Tuning a helical minibinder against an algal deaminase domain

The target is a CMP/dCMP-type deaminase domain-containing protein from Scenedesmaceae, a family of green algae. The site is a patch of beta strands and neighbouring loops, where aromatic and aliphatic side chains mix with polar ones.

Target sequence: MHPQFRSKVMFACFTAETSFSFASAGDHTDTPSCCAERNLLAAWVARASRAGVPRHQVVHWVRRKAGGSITVWRHLADGSLGVSVPCVVCKAALARFDLRVTCMVAPGQWYCGRLTEPGAPTAKATSAQRRFKFKS

The binder is a helical miniprotein of 64 residues that meets this patch with its first and third helices.

Starting binder sequence: SELRDRPRYIAIIIPFIVLGSERVKRRLRRIWRYENRRIFLRAIEIVSKTNPGLRERVLEVVNQ

Backbone model:
């Protein structure tokens, strides 16, 4: 339908974090596509590990250091932003960190809140996840 | 650099649209006063394509 939109770049960043922190989706992962959200969380988990944070304290530490809110956006080929609802796998990861998520649900329409609350947008499996049957 | 700073600026502009909290406004003012204003304006342009009136709203906040 619109093949020019397949080369989209997704970003995820903690909203109020003062130091730079974002991630983009990788096309070369050995697992089903790693979304920008999961790449960002993995980077912060690694920071916690390097700081000596015990594993059972990592979620609390990350929330305290980076904040409890994450913003996810996607660049379209025409230079505008597009729908950026986290996929089903990323939704689960974000829920583990109890994060509020800001994402576009329709052109110019933003959701902000936890993805597990009433009124949250429906997470969908990606094409790759459907081929690997990662349904929630 | 623009490749580093533009995503950071988009990341704070988007929550300004939705929430407009004082914490977010303070971050916008710090960017305006102490960081790369030109790249910040470019980030606003990108987001404004789907959010009319955004540039004016941001400029109002940062000039307070």
């Amino acid at each position: 339908m619109h093949p020019q939109f397949r080369s989209k770049v997704m970003f995820a960043c903690f909203t109020a974090e003062t130091s730079f922190s974002f991630a983009s989706a990788g096309d070369h992962t050995d697992t089903p596509s790693c979304c920008a959200e999961r790449n960002l969380l993995a980077a912060w988990v690694a920071r916690a590990s390097r700081a000596g944070v015990p594993r059972h304290q990592v979620v609390h530490w990350v929330r305290r250091k980076a904040g409890g809110s994450i913003t996810v956006w996607r660049h379209l080929a025409d230079g505008s932003l597009g729908v950026s609802v986290p996929c089903v796998v990323c939704k689960a990861a974000l829920a583990r960190f109890d994060l509020r998520v800001t994402c576009m649900v329709a052109p110019g329409q933003w959701y902000c809140g936890r993805l597990t609350e009433p009124g949250a947008p429906t997470a969908k499996a990606t094409s790759a996840q459907r081929r690997f049957k990662f349904k929630s | 650099s623009e490749l580093r700073d533009r995503p950071r600026y988009i990341a704070i502009i988007i929550p300004f649209i939705v929430l407009g909290s004082e914490r977010v406004k303070r971050r916008l003012r710090r960017i305006w006063r102490y960081e790369n204003r030109r790249i910040f304006l470019r980030a606003i342009e990108i987001v404004s394509k789907t959010n009319p009136g955004l540039r004016e709203r941001v400029l109002e906040v940062v000039n307070q």

All structures and binding effects here are computational predictions, and none comes from an experiment. Each candidate adds one mutation to the baseline, meaning the best design so far, and is compared with it.

1. P7I changes a proline in helix 1 of the binder that nestles against the target's Phe11, Phe22 and Trp73. Predicted binding is far weaker, and the baseline stays. The candidate cannot be placed reliably on the target, so there are no new contacts to inspect. Isoleucine is chemically suited to aromatic neighbours, but it may need more room than they leave.

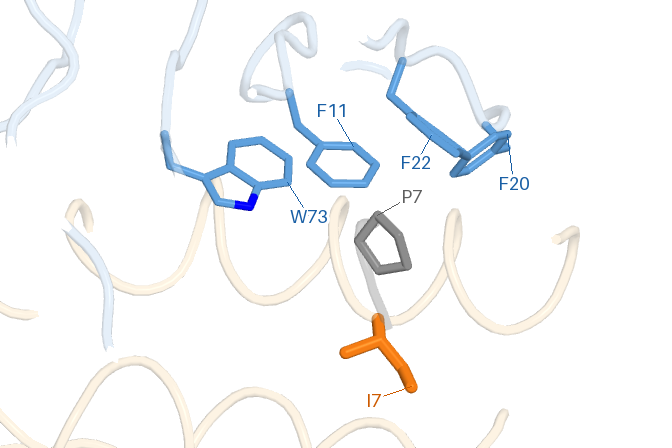
P7I overlaid on the baseline pose, with the old side chain in gray, the new one in orange and the target's Phe11, Phe20, Phe22 and Trp73 in blue. Dashes in these pictures mark polar contacts in a single prediction; a bond that most other predictions lack is treated as absent in the text.

2. I14W puts tryptophan in place of the binder's Ile14, which reaches from helix 1 to the target's Thr71, Trp73, Leu81 and Trp110. The result is a much poorer predicted binder with no dependable bound arrangement, and it is dropped. Isoleucine is already well surrounded here, so a large, rigid indole probably cannot fit.

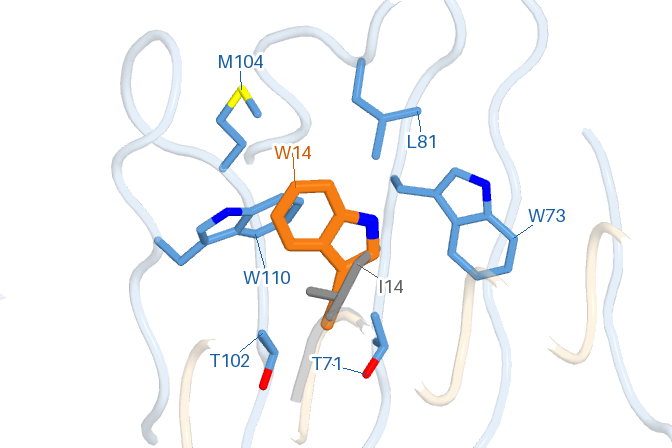
I14W overlaid on the baseline pose, among target residues including Thr71, Trp73, Leu81 and Trp110.

3. Further along helix 1, Leu19 rests against the target's Cys112, and L19N exchanges it for a polar amide. Predicted binding weakens sharply, so leucine stays. The position of the binder becomes uncertain. Asparagine may lose a useful nonpolar contact, and its low preference for helices could also unsettle this part of the fold.

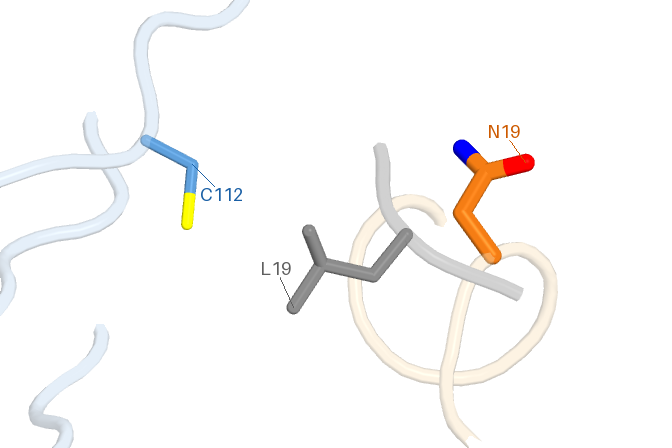
L19N laid onto the baseline pose beside the target's Cys112.

4. I14H tries histidine in place of the helix 1 isoleucine that lies among the target's Thr71, Trp73, Leu81 and Trp110. This candidate is a far poorer predicted binder and is set aside. No trustworthy complex emerges. Histidine is smaller than tryptophan, but its ring nitrogens need hydrogen-bond partners that these mostly oily surroundings probably fail to supply.

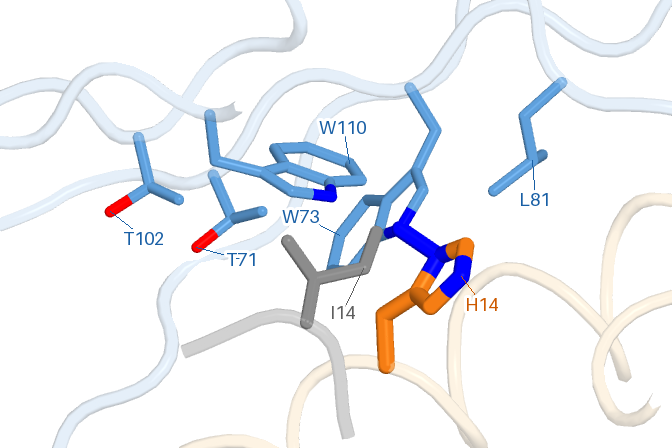
I14H with the target's Thr71, Trp73, Leu81, Thr102 and Trp110.

5. I14V trims one carbon from the same isoleucine, keeping a branched, nonpolar side chain facing the same target residues. Predicted binding is weaker, and Ile14 remains. Val14 still touches the target's Thr71 and Trp110 and picks up Thr102, but no longer reaches Trp73 or Leu81. Taken with tryptophan and histidine, this suggests a pocket that prefers both the size and the hydrophobic character of isoleucine.

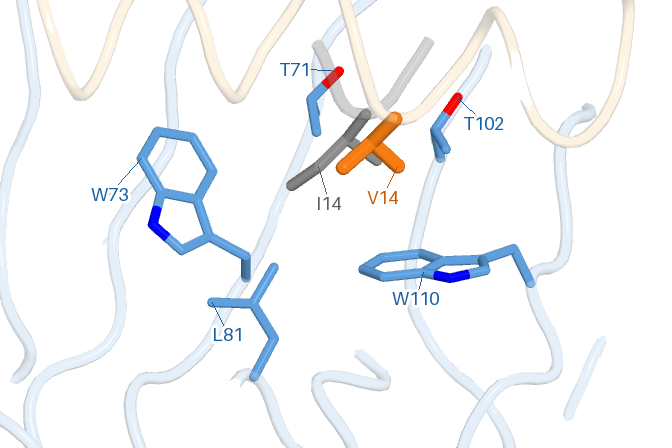
I14V among the target's Thr71, Trp73, Leu81, Thr102 and Trp110.

6. I12G removes the side chain of Ile12, a helix 1 residue with no consistent contact with the target. The candidate is a much poorer predicted binder and is discarded. Its placement is unresolved, and direct contacts do not explain the loss. Glycine may loosen the helix or leave a gap in the binder's own packing.

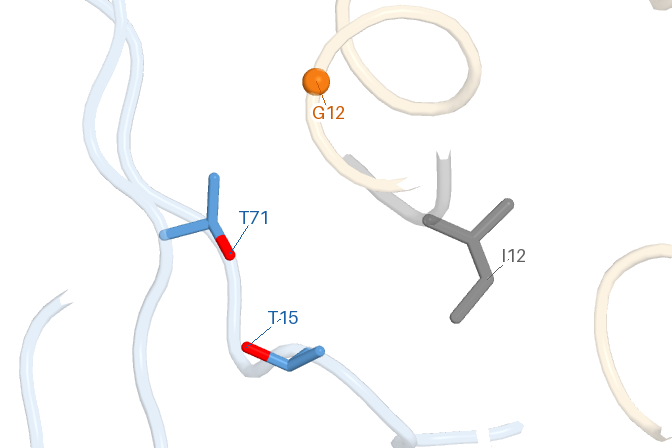
I12G overlaid on the baseline pose, with the target's Thr15 and Thr71.

7. Arg8, in helix 1, lies against the target's Phe20, and R8Y swaps it for tyrosine. Predicted binding is far weaker, so arginine is retained. Without a credible bound structure the cause is a guess: a stiff ring may be unable to follow the path of arginine's flexible chain, or the positive charge may matter.

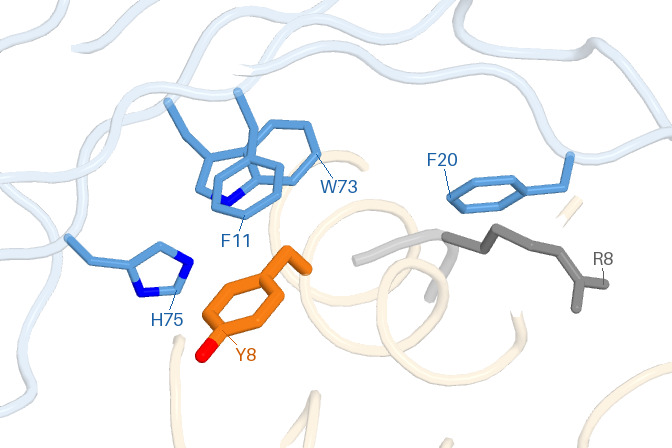
R8Y laid onto the baseline pose near the target's Phe11, Phe20, Trp73 and His75.

8. N51E alters a binder loop residue that only grazes the target's Gly108 and Trp110. Predicted binding is stronger, and this candidate becomes the baseline. Glu51 forms a hydrogen bond with Trp110, plausibly because the longer side chain brings a good acceptor within reach of the indole NH. Elsewhere, hydrogen bonds appear between the binder's Ala11 backbone and the target's Thr71, and between the binder's Thr50 and the backbone of the target's Leu81. The binder's Ile46 leaves Leu81, so the interface seems to resettle as a whole.

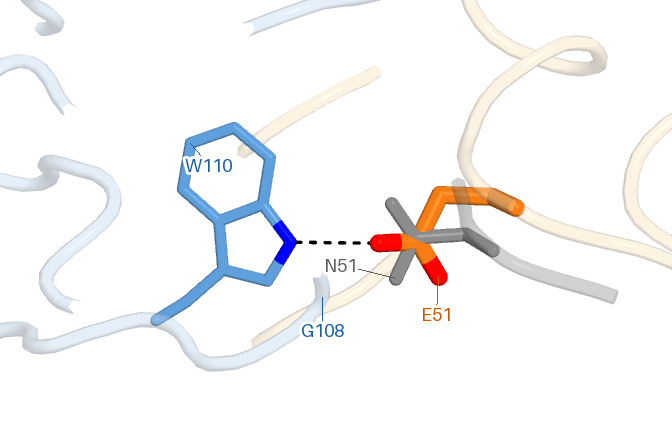
N51E beside the target's Gly108 and Trp110.

9. P15Q replaces Pro15, a helix 1 residue in contact with the target's Thr15. This is a better predicted binder, and the mutation joins N51E in the baseline. Gln15 keeps the Thr15 contact and hydrogen-bonds to the target's Thr71, which gives up its bond to the binder's Ala11 backbone. The binder's Val18 also gains contact with the target's Thr102. An amide suits these threonine hydroxyls, and removing a proline from within the helix may help too.

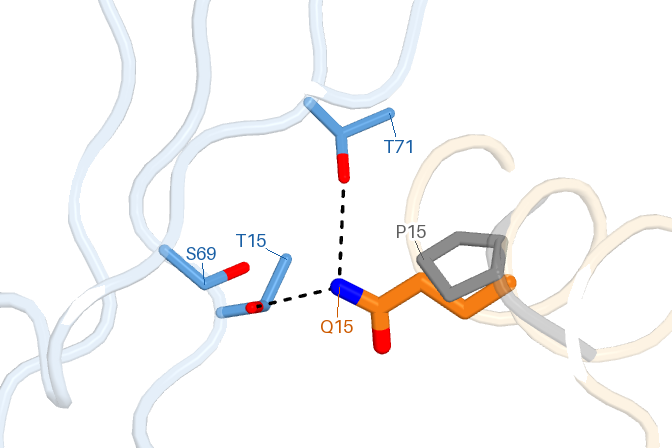
P15Q with the target's Thr15, Ser69 and Thr71.

10. Ile10 in helix 1 leans on the target's Trp73, and I10Y makes it aromatic. Predicted binding comes out weaker, leaving the baseline as it is. Tyr10 keeps Trp73 and adds the target's His75. However, the binder's Lys49 loses the target's Gly79, and its Thr50 loses the hydrogen bond to the target's Leu81 backbone. The larger ring may gain its contact at the price of displacing helix 3.

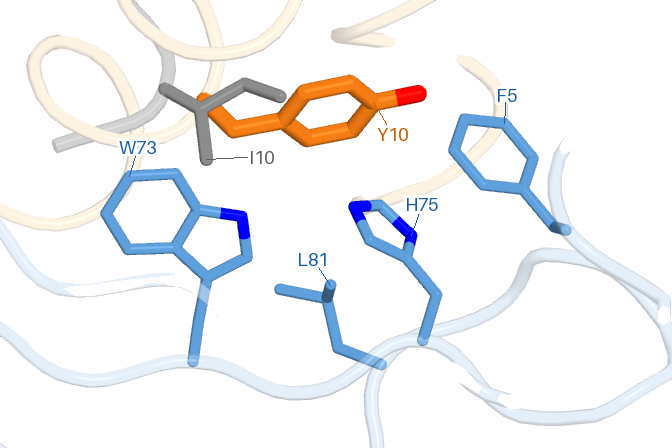
I10Y with the target's Phe5, Trp73, His75 and Leu81.

11. I46N places an amide in helix 3, where Ile46 now just brushes the target's His75 and Gly79. The candidate is a poorer predicted binder and is not kept. Asn46 contacts His75 and hydrogen-bonds to the Gly79 backbone, while the binder's Val18 reaches the target's Cys112. Yet the binder's Lys49 and Thr50 lose the same interactions as with I10Y, which suggests that those are worth more than the new ones.

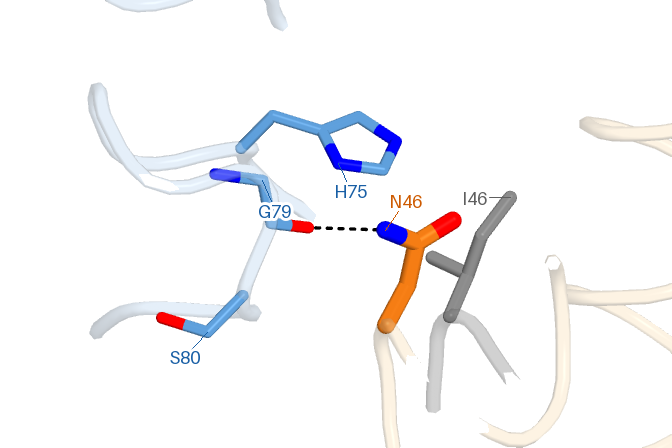
I46N next to the target's His75, Gly79 and Ser80.

12. L3A shortens Leu3, near the beginning of helix 1, which makes only glancing contact with the target's Phe22. Predicted binding is essentially unchanged, and the baseline keeps leucine. Ala3 is similarly marginal to Phe22, so this side chain probably contributes little to the interface.

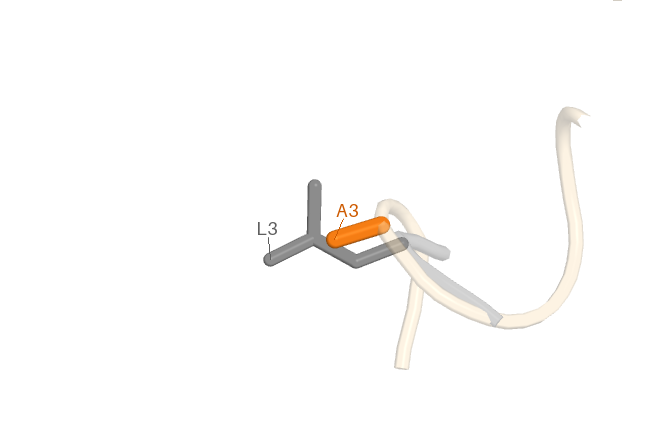
L3A on the binder, with no target residue near enough to be drawn.

13. Ile17 in helix 1 sits at the fringe of the target's Trp110, and I17M gives it a longer, more flexible side chain. The candidate is about as good a predicted binder as the baseline and is not carried forward. Met17 does settle against Trp110, but the cost of ordering a flexible chain may cancel the benefit.

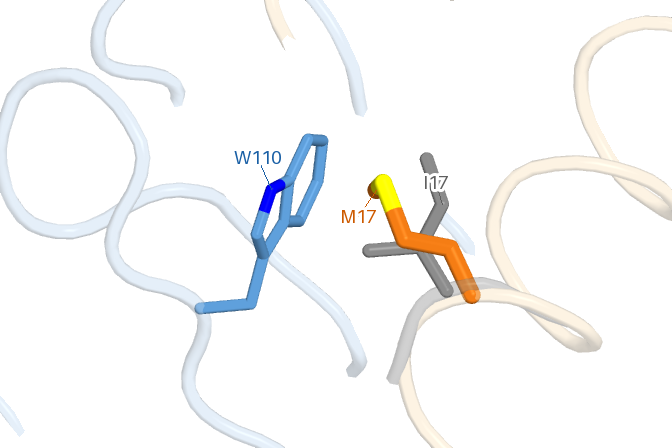
I17M alongside the target's Trp110.

14. V47K introduces lysine where Val47, in helix 3, presses on the target's Leu81. Predicted binding is much weaker, and valine stays. No convincing binding mode is found. The likely problem is that a long, charged side chain replaces a compact hydrophobic one, and would have to shed water beside a leucine that offers its charge nothing in return.

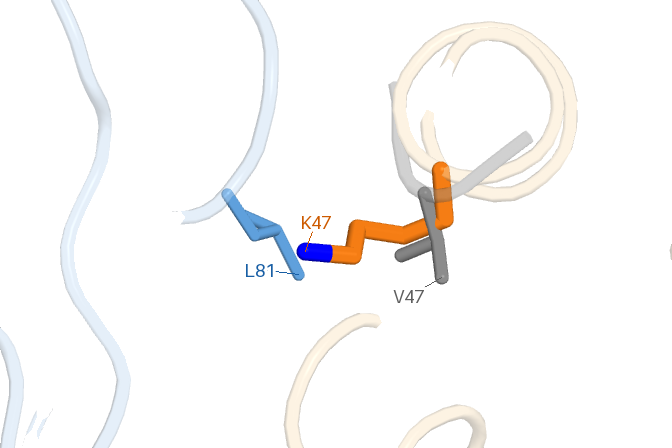
V47K overlaid on the baseline pose beside the target's Leu81.

15. P7V substitutes valine for the helix 1 proline that touches the target's Phe11, Phe22 and Trp73. Predicted binding is stronger, and the baseline now carries P7V along with P15Q and N51E. Val7 keeps those aromatic contacts and adds the target's Phe20, although the binder's Ile14 and Gln15 lose their packing against the target's Leu81 and Thr15, respectively. Valine may fit where the slightly larger isoleucine does not. P7I was made in the starting design, however, so the intervening mutations could also contribute to the difference.

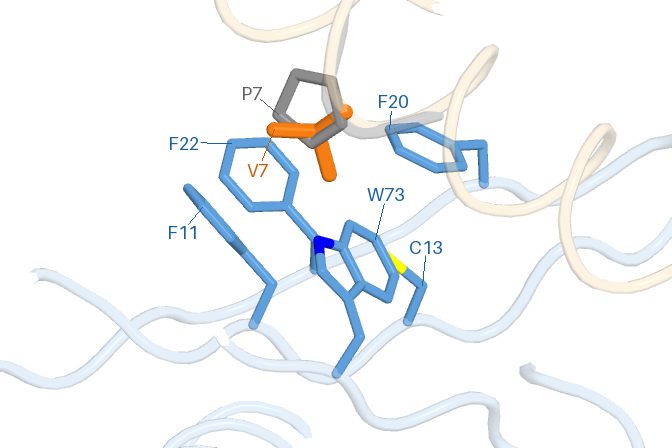
P7V among the target's Phe11, Cys13, Phe20, Phe22 and Trp73.

16. K49Q removes the charge from Lys49, which lies in helix 3 against the target's Gly79 and Ser80. There is no clear change in predicted binding, so lysine remains. Gln49 touches the same residues, suggesting that this contact depends more on the body of the side chain than on its charge.

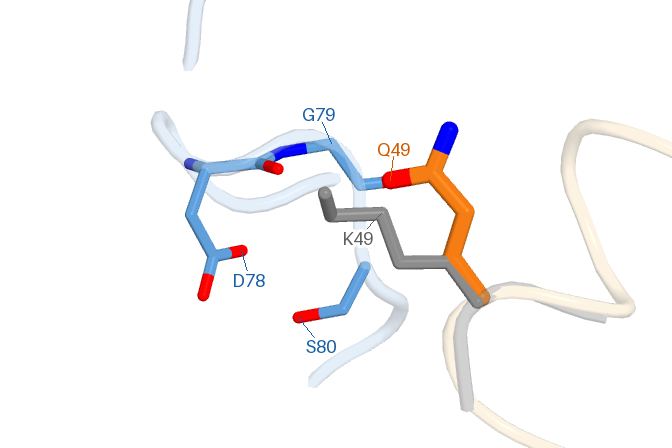
K49Q near the target's Asp78, Gly79 and Ser80.

17. V18F enlarges Val18, the helix 1 residue that meets the target's Thr102 and Trp110. This gives a poorer predicted binder, and the baseline stands. Phe18 has the same partners, while the binder's Ala11 loses contact with the target's Cys13. The bulky ring may prop the helix slightly away from the strands.

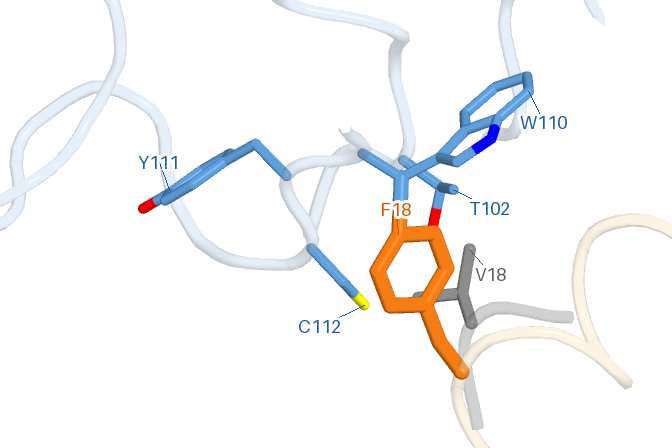
V18F with the target's Thr102, Trp110, Tyr111 and Cys112.

The best design overall is candidate 15, which combines P7V, P15Q and N51E. It is a far better predicted binder than the starting design, and its interface is modelled with confidence.

Final binder sequence: SELRDRVRYIAIIIQFIVLGSERVKRRLRRIWRYENRRIFLRAIEIVSKTEPGLRERVLEVVNQ

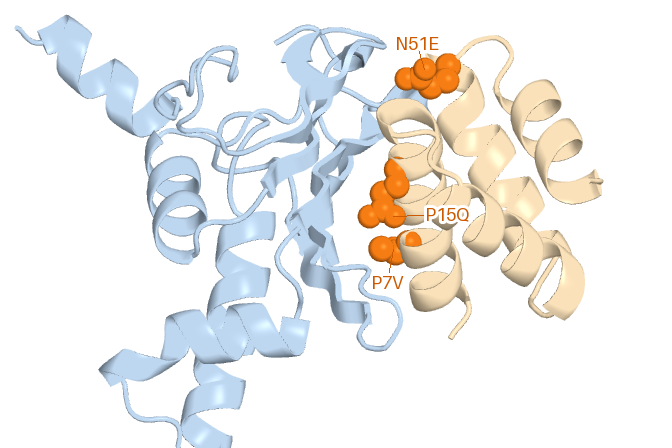
The whole final complex, with the target in pale blue, the binder in pale orange and the side chains changed by P7V, P15Q and N51E as orange spheres.

Against this target, the predictions favor a helix that lays modestly sized nonpolar side chains across the strands. The binder's Val7 sits among the target's Phe11, Phe20, Phe22 and Trp73, and its Ile10 and Ala11 also cover Trp73. Binder Ile14 spans the target's Thr71, Trp73 and Trp110, and binder Val18 meets Thr102 and Trp110. The binder's Arg4 and Arg8 flank this row at the target's Phe20. From helix 3, Val47 supplies a hydrophobic contact with the target's Leu81, while either lysine or glutamine serves at position 49.

Around that core, the predictions favor polar side chains that reach a partner. The binder's Glu51 hydrogen-bonds to the target's Trp110, its Thr50 to the Leu81 backbone, and its Gln15, in the final model, to Thr15. Arg23, Arg27 and Arg30 in helix 2 form salt bridges with the target's Glu17, although no candidate tests their importance.

The predictions argue against rings at binder positions 8, 10, 14 and 18, a shorter side chain at 14, and isoleucine at 7, at least in the starting design. They also disfavor asparagine at 19 or 46, lysine at 47 and glycine at 12. Extra contacts alone do not ensure stronger predicted binding: the favored mutations add them while leaving helix 3 seated against the target from Gly79 to Leu81.